The target is an Rrf2 family transcriptional regulator from a Pseudomonadota bacterium, its residues written without a prefix: MLAVSNKCRYGLTAVLTLAGHYDKGLLQIKEIAARDGISRSFLEQIFNRLGRAGVVTSVRGNRGGYRLAVAPAHLSALAVLQALGGEIEIQTQPPAPHDAVGWLFGEAEQRLKETFNISLAELLQKQKQLQECFVYQI

The starting binder is an antibody Fv, its heavy (H:) and light (L:) chains each numbered sequentially: VH: QVQLVQSGAEVKKPGSSVKVSCKASGGSFSRYVLSWVRQAPGQGLEWMGGIAVKFDSANYAQKFQGRVTITADESTSTAYMELSSLRSEDTAVYYCARNNGRSTGDYMAVWGQGTTVTVSS VL: QSVLTQPPSVSEAPRQRVTISCSGSSSDIGRYGINWYQQLPGKAPKLLIYYNKDRPSGVSDRFSGSKSGTSASLAISGLQSEDEADYYCAAWAVILDAVVFGGGTQLTVL

This is the structural model for those sequences.
Amino acid sequence: MLAVSNKCRYGLTAVLTLAGHYDKGLLQIKEIAARDGISRSFLEQIFNRLGRAGVVTSVRGNRGGYRLAVAPAHLSALAVLQALGGEIEIQTQPPAPHDAVGWLFGEAEQRLKETFNISLAELLQKQKQLQECFVYQI
Amino acid sequence: QVQLVQSGAEVKKPGSSVKVSCKASGGSFSRYVLSWVRQAPGQGLEWMGGIAVKFDSANYAQKFQGRVTITADESTSTAYMELSSLRSEDTAVYYCARNNGRSTGDYMAVWGQGTTVTVSS
Amino acid sequence: QSVLTQPPSVSEAPRQRVTISCSGSSSDIGRYGINWYQQLPGKAPKLLIYYNKDRPSGVSDRFSGSKSGTSASLAISGLQSEDEADYYCAAWAVILDAVVFGGGTQLTVL
């Protein structure tokens, strides 16, 4: 079964929360945990990895917290997933030139990467659009 | 089919500025990061910066901070790179390239033909 | 201190296989993929490999890429005279928020 890990799903959710707050300063881990429904200990593990990958910056101290290290317009969901879980791979080897099954799996992998190739700024706009569409239907 | 067409060669004096244009045709412009890369004679490739066109958001390599300005005009599908306080070391071919990804560092799938800038007295 | 290190030149006979190495200076380099560009004499660079191993449409399967740890390799099989070019690896140095290129490798087909 092909699956995206909970770390990747929750990590992207938390990073999108940071992206929405990018120009508003820092967020403390307890605020992000409460907003996104992610346990504090799991979020600490996620942000530790994202910090090592350069995706988030932490500031220590009483007024510290987290922010994105890269502007949301310049950071893709694909890059966040790479920071958390490594490459998105359906096939670990490049397809052989004459292997139709290998070609098919390569195409599927490419389409997955293309789907996640959206900036966090674009993803925030999509979130706003979905919320506005819901309001009009009501 | 996407093409990037750059403005023509320029000869400049030290201390002046140059502004190179890069016009996209045959495809989307605003959805991508557009990068500028230069190459001095006999040297390698050097990334200068890039702009996320849709959001008017530019990033610059530290070496060029304060001297380079990257802008874009969605209505004409044209990006610009302006380099100020020119020195002889700025003599190079300047390329624009469209990143296929949405991150600063993603791969550059489409390249312009290059613009030669010569800085001499 | 170069962030990405490539050999300055490599050479090999026609129809043979050559590899070009690209070594990162730290474990963070190449986390978001290594890309490879070919630059024919007098031409703009052309994308050969992205995300370590992926080939764009129109690039021959004689070109392949791989990465292990902080080291990446471009392999070219069945060498042809038209493969004589400069080859550059590139990566996102995310801490610098910048693209870095290797120094380039000049390939000569003997």

Every structure and every change in binding described here is a computational estimate, not a measurement.

## Mutant 1

With H:serine 103 to asparagine, L:glycine 33 to aspartate and L:aspartate 54 to serine, affinity for the target is predicted to increase. L:Gly33 has no lasting contact, whereas L:Asp33 forms a salt bridge with Lys113 and a hydrogen bond to Gln82, despite lying near Glu87. L:Ser54 gives up the old bridge to Lys113, but escapes the like charge of Glu109 and bonds to Gln110. H:Asn103 trades hydrogen bonds with Ser76 for packing against Asn117. In effect, the acid paired with Lys113 moves to what may be a better site. All three edits carry forward.

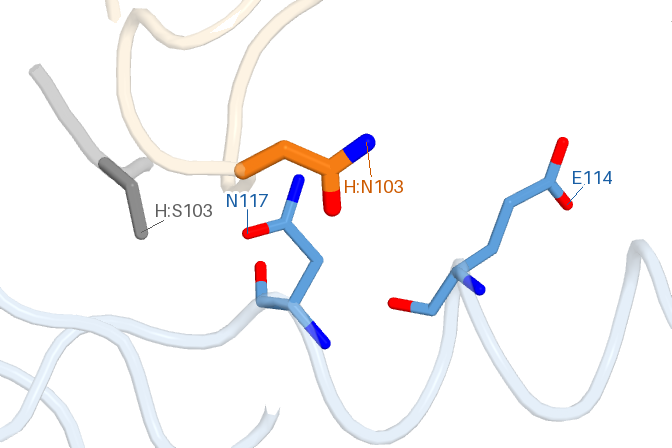
H:serine 103 to asparagine, with the old binder laid onto the new pose, the old side chain gray, the new one orange, and target Glu114 and Asn117 blue. Here and below, any dashes link polar atoms that lie close in one sampled model; the text counts only contacts that most of the models share.

## Mutant 2

In the model, H:serine 57 to methionine and L:aspartate 33 to arginine render the binder far less sticky than the best design so far. No reliable pose emerges, so we can only reason from the old contacts. Arginine puts a positive charge where aspartate pairs with Lys113, probably turning attraction into repulsion.

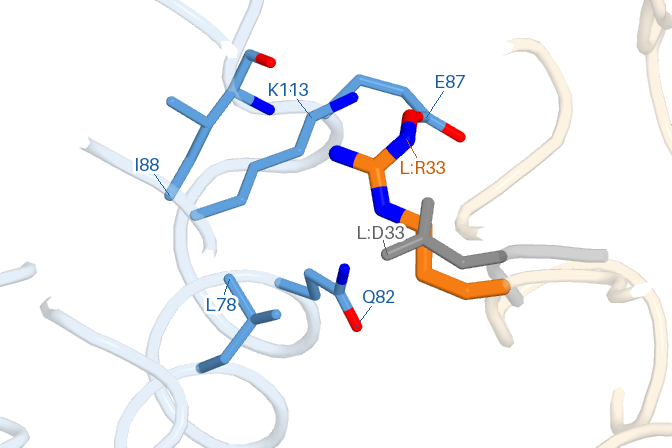
L:aspartate 33 to arginine, near target Gln82, Glu87 and Lys113.

## Mutant 3

Note that H:serine 57 to leucine with H:threonine 104 to serine is expected to weaken the complex greatly. H:Leu57 rests against His74 but loses the backbone hydrogen bond to it. H:Thr104 lies against Ser76 and Ser119 and bonds to Asn117, whereas serine bonds to the His74 backbone instead. Threonine's methyl group may help seat this loop, CDR-H3.

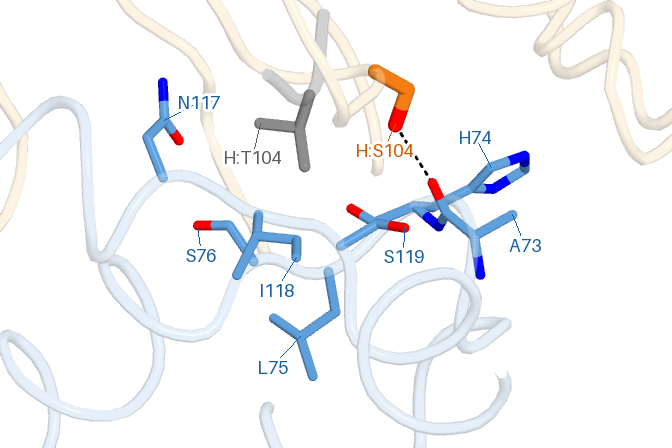
H:threonine 104 to serine, near target His74, Ser76, Asn117 and Ser119.

## Mutant 4

If the binder takes on H:isoleucine 51 to glutamine and L:valine 94 to phenylalanine, its predicted engagement is severely impaired. Either residue at H:51 only grazes His74. L:Phe94 presses against Gly54, Val55, Leu75 and Ala79, which valine merely brushes, but H:Thr104 loses Ser76, Asn117 and Ser119. Filling one patch may unseat another.

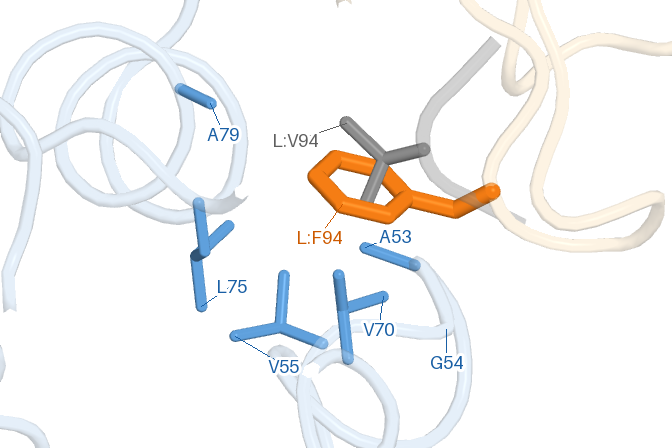
L:valine 94 to phenylalanine, near target Gly54, Val55, Leu75 and Ala79.

## Mutant 5

Combining H:serine 57 to tryptophan with L:valine 94 to histidine appears highly detrimental to modelled binding. The binder cannot be placed with confidence. Tryptophan may crowd His74, and histidine brings a polar ring to a mostly nonpolar patch.

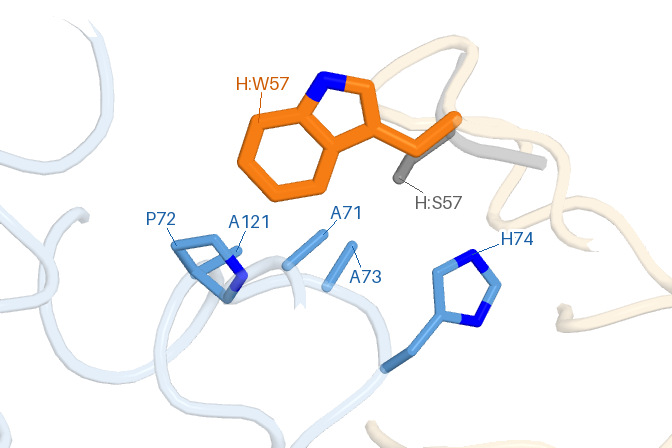
H:serine 57 to tryptophan, near target Ala73 and His74.

## Mutant 6

Introduced into the best design so far, H:asparagine 103 to isoleucine, L:aspartate 33 to glutamate and L:lysine 53 to histidine produce a predicted loss in binding. L:Glu33 keeps both Gln82 and Lys113. L:His53 replaces lysine's salt bridge to Glu109 with a hydrogen bond and drops the bond to the Gln91 backbone. H:Ile103 takes over Ser76 and Ser119 from H:Thr104, which also loses Asn117. Either rearrangement could explain the loss.

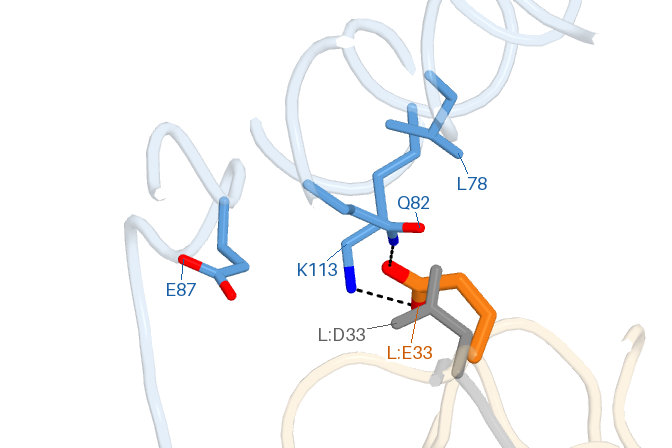
L:aspartate 33 to glutamate, near target Gln82, Glu87 and Lys113.

## Mutant 7

With H:glycine 50 to serine, L:tyrosine 51 to lysine and L:asparagine 52 to alanine, affinity is expected to fall sharply. There is no trustworthy pose to inspect. L:Tyr51 lies against Lys113 and Glu114 and bonds to Asn117; lysine lacks its ring and may repel Lys113. Alanine cannot reproduce the hydrogen bond from L:Asn52 to Glu87.

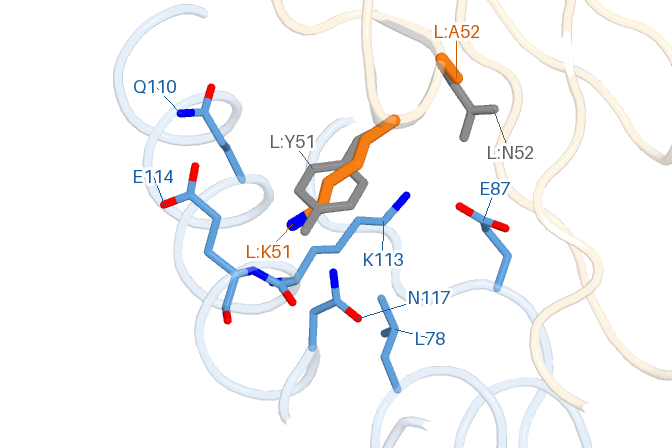
L:tyrosine 51 to lysine and L:asparagine 52 to alanine, laid onto the earlier design's pose near target Glu87, Lys113, Glu114 and Asn117.

## Mutant 8

As modelled, H:asparagine 103 to tyrosine and L:aspartate 33 to histidine make the binder much less sticky. Its placement is again uncertain. Histidine removes the negative charge facing Lys113, and tyrosine may be too bulky beside Asn117.

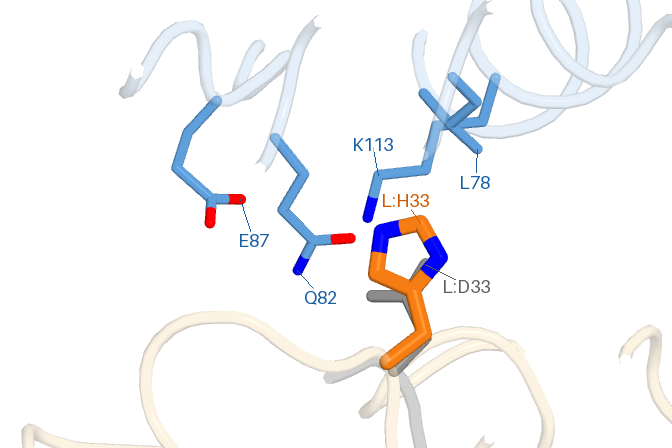
L:aspartate 33 to histidine, near target Gln82, Glu87 and Lys113.

## Mutant 9

H:alanine 52 to valine with H:aspartate 106 to serine is expected to strengthen the complex. Valine's extra methyl groups turn a glancing contact with Ala73 into packing. H:Ser106 keeps the hydrogen bond to Asn117 without the charge, which may suit a surface that includes Glu114. H:Asn103 gains a bond to Glu114 and H:Thr104 a backbone bond to Asn117, although L:Tyr50 loses its bond to Glu114 and L:Ser54 its bond to Gln110. Both edits join the best design so far.

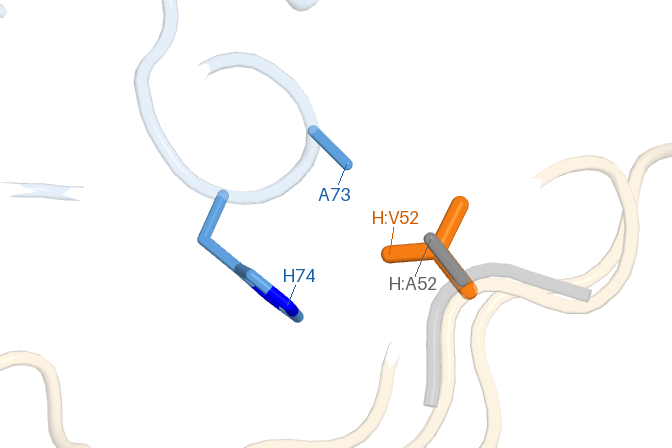
H:alanine 52 to valine, near target Ala73 and His74.

## Mutant 10

If this updated binder takes on L:tyrosine 32 to leucine and L:valine 94 to leucine, its engagement is predicted to suffer. Neither residue at L:32 holds a lasting contact. L:Leu94 reaches Gly54, but H:Val52 leaves Ala73, and H:Asn103 loses Glu114 and Asn117. Added bulk at L:94 again accompanies heavy-chain losses.

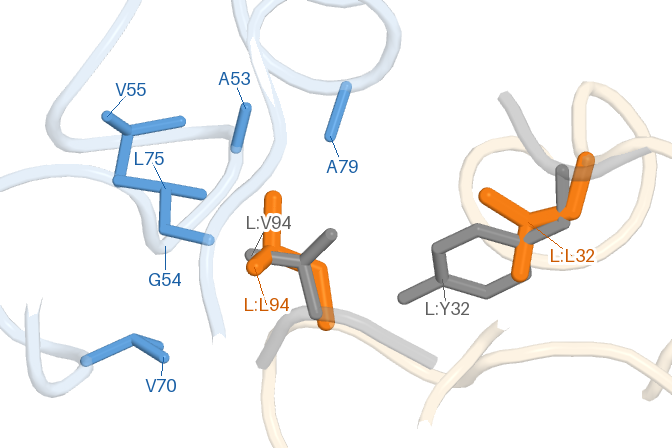
L:valine 94 to leucine and L:tyrosine 32 to leucine, with target Ala53, Gly54 and Leu75.

## Mutant 11

Together, H:arginine 31 to asparagine, H:valine 33 to alanine and L:arginine 31 to phenylalanine appear detrimental to computed binding. L:Phe31 keeps Ala53 and adds Ala83. Neither heavy-chain position touches the target consistently, yet H:Val52 loses Ala73, and the Glu122 salt bridge passes from H:Lys54 to H:Arg102. The original residues may support CDR-H2 indirectly.

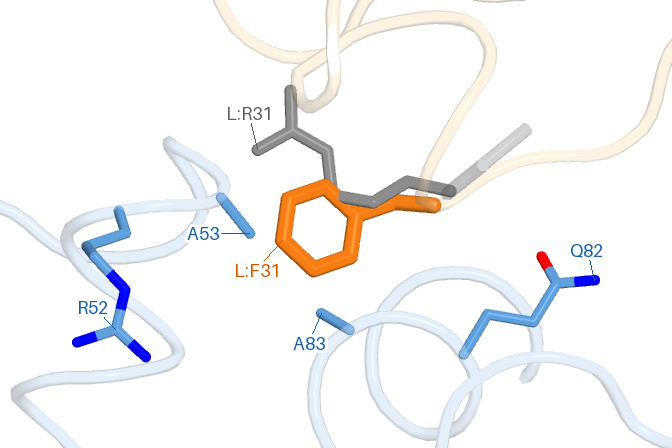
L:arginine 31 to phenylalanine, near target Ala53 and Ala83.

## Mutant 12

Introduced into the best design so far, H:glycine 105 to proline and L:isoleucine 34 to valine produce a large predicted loss in binding. Neither position has a stable target contact before or after, so direct contacts do not explain it. Proline restricts the backbone and may reshape CDR-H3, consistent with H:Asn103 losing Glu114 and Asn117.

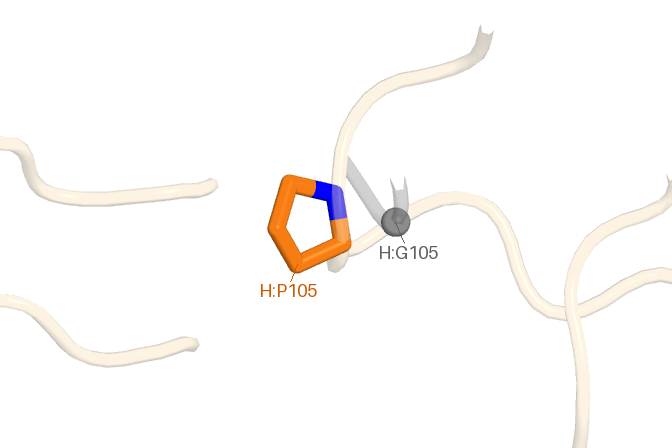
H:glycine 105 to proline, with no target residue close enough to draw.

## Mutant 13

With H:lysine 54 to leucine, H:tyrosine 107 to alanine and L:tyrosine 50 to histidine, predicted affinity drops steeply. H:Leu54 still touches Glu122 but loses the salt bridge to it and the hydrogen bond to Gln125. The bonds from H:Tyr107 to Glu114 and L:Tyr50 to Gln110 also vanish. The pose shifts, plausibly because several polar anchors go at once.

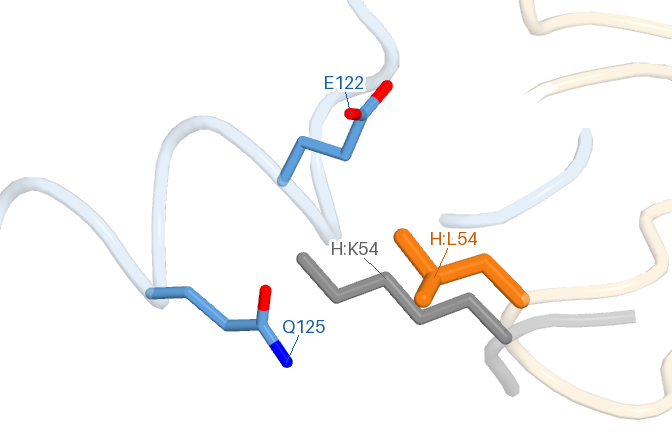
H:lysine 54 to leucine, near target Glu122 and Gln125.

## Mutant 14

In the model, H:asparagine 100 to aspartate, H:threonine 104 to phenylalanine and L:aspartate 33 to valine leave the binder far less sticky. No dependable pose results, and each edit is suspect. H:Asp100 puts an acid where asparagine bonds to Glu114, H:Phe104 forces a ring into threonine's site by Asn117, and L:Val33 has no charge to offer Lys113.

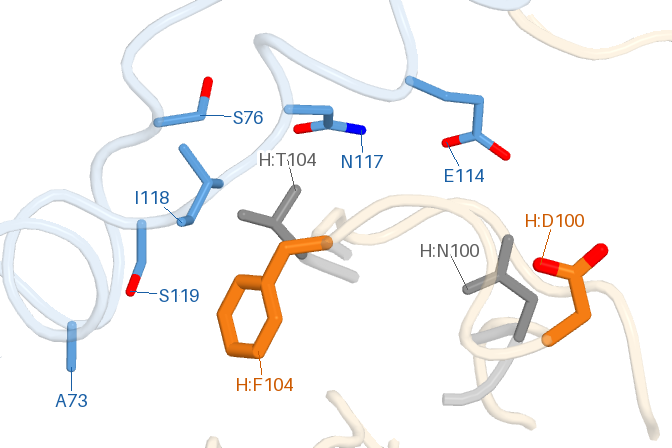
H:threonine 104 to phenylalanine and H:asparagine 100 to aspartate, laid onto the earlier design's pose near target Ser76, Glu114, Asn117 and Ser119.

## Mutant 15

Note that H:asparagine 100 to serine, L:aspartate 33 to asparagine and L:aspartate 97 to arginine are expected to weaken the complex. The shorter H:Ser100 loses the hydrogen bond to Glu114. L:Asn33 bonds to Gln82 and Lys113 but cannot form a salt bridge. L:Arg97 reaches Val70 and the Ala69 backbone, apparently without compensating.

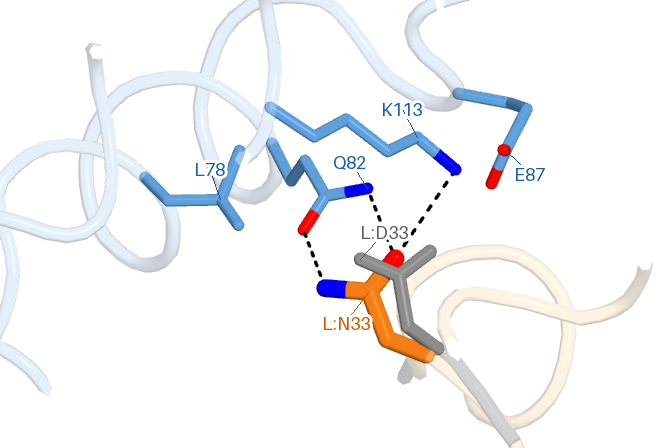
L:aspartate 33 to asparagine, near target Gln82, Glu87 and Lys113.

## What the target wants

The best design overall is mutant 9, which includes the edits of mutant 1. It has a confidently modelled interface and is predicted to bind far better than the start.

Its sequence is: VH: QVQLVQSGAEVKKPGSSVKVSCKASGGSFSRYVLSWVRQAPGQGLEWMGGIVVKFDSANYAQKFQGRVTITADESTSTAYMELSSLRSEDTAVYYCARNNGRNTGSYMAVWGQGTTVTVSS VL: QSVLTQPPSVSEAPRQRVTISCSGSSSDIGRYDINWYQQLPGKAPKLLIYYNKSRPSGVSDRFSGSKSGTSASLAISGLQSEDEADYYCAAWAVILDAVVFGGGTQLTVL

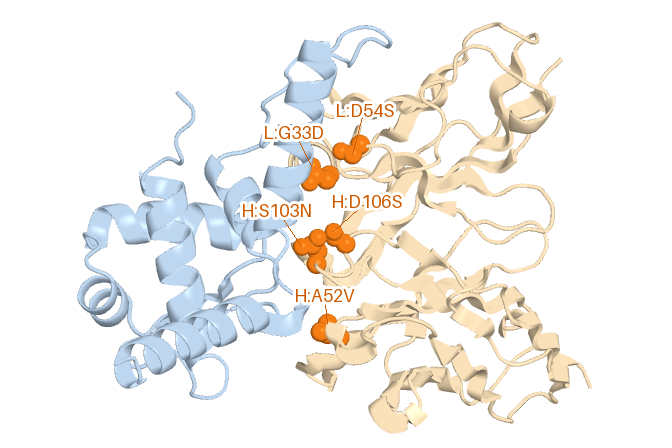
The final complex, with the target pale blue, the binder pale orange and side chains that differ from the start as orange spheres.

No edit is tested alone, so preferences at single positions are inferences. The predictions favor matching the target's charges: aspartate at L:33 for Lys113, and lysines at L:53, L:67 and H:54 for Glu109, Glu87 and Glu122, respectively. Around Glu114 and Asn117 they favor neutral hydrogen-bonding side chains, namely H:Asn100, H:Asn103, H:Thr104, H:Ser106, H:Tyr107 and L:Tyr51. L:Tyr50 does the same job at Gln110, and L:Asn52 at Glu87. Nonpolar packing comes from H:Val52 and H:Phe55 against Ala73, with a small H:Ser57 beside His74.

The predictions disfavor designs that enlarge H:57 or L:94, replace L:Asp33 even with a close relative, put proline at H:105 or strip away polar anchors. They also give little reward for new packing that comes at the expense of CDR-H3's existing contacts.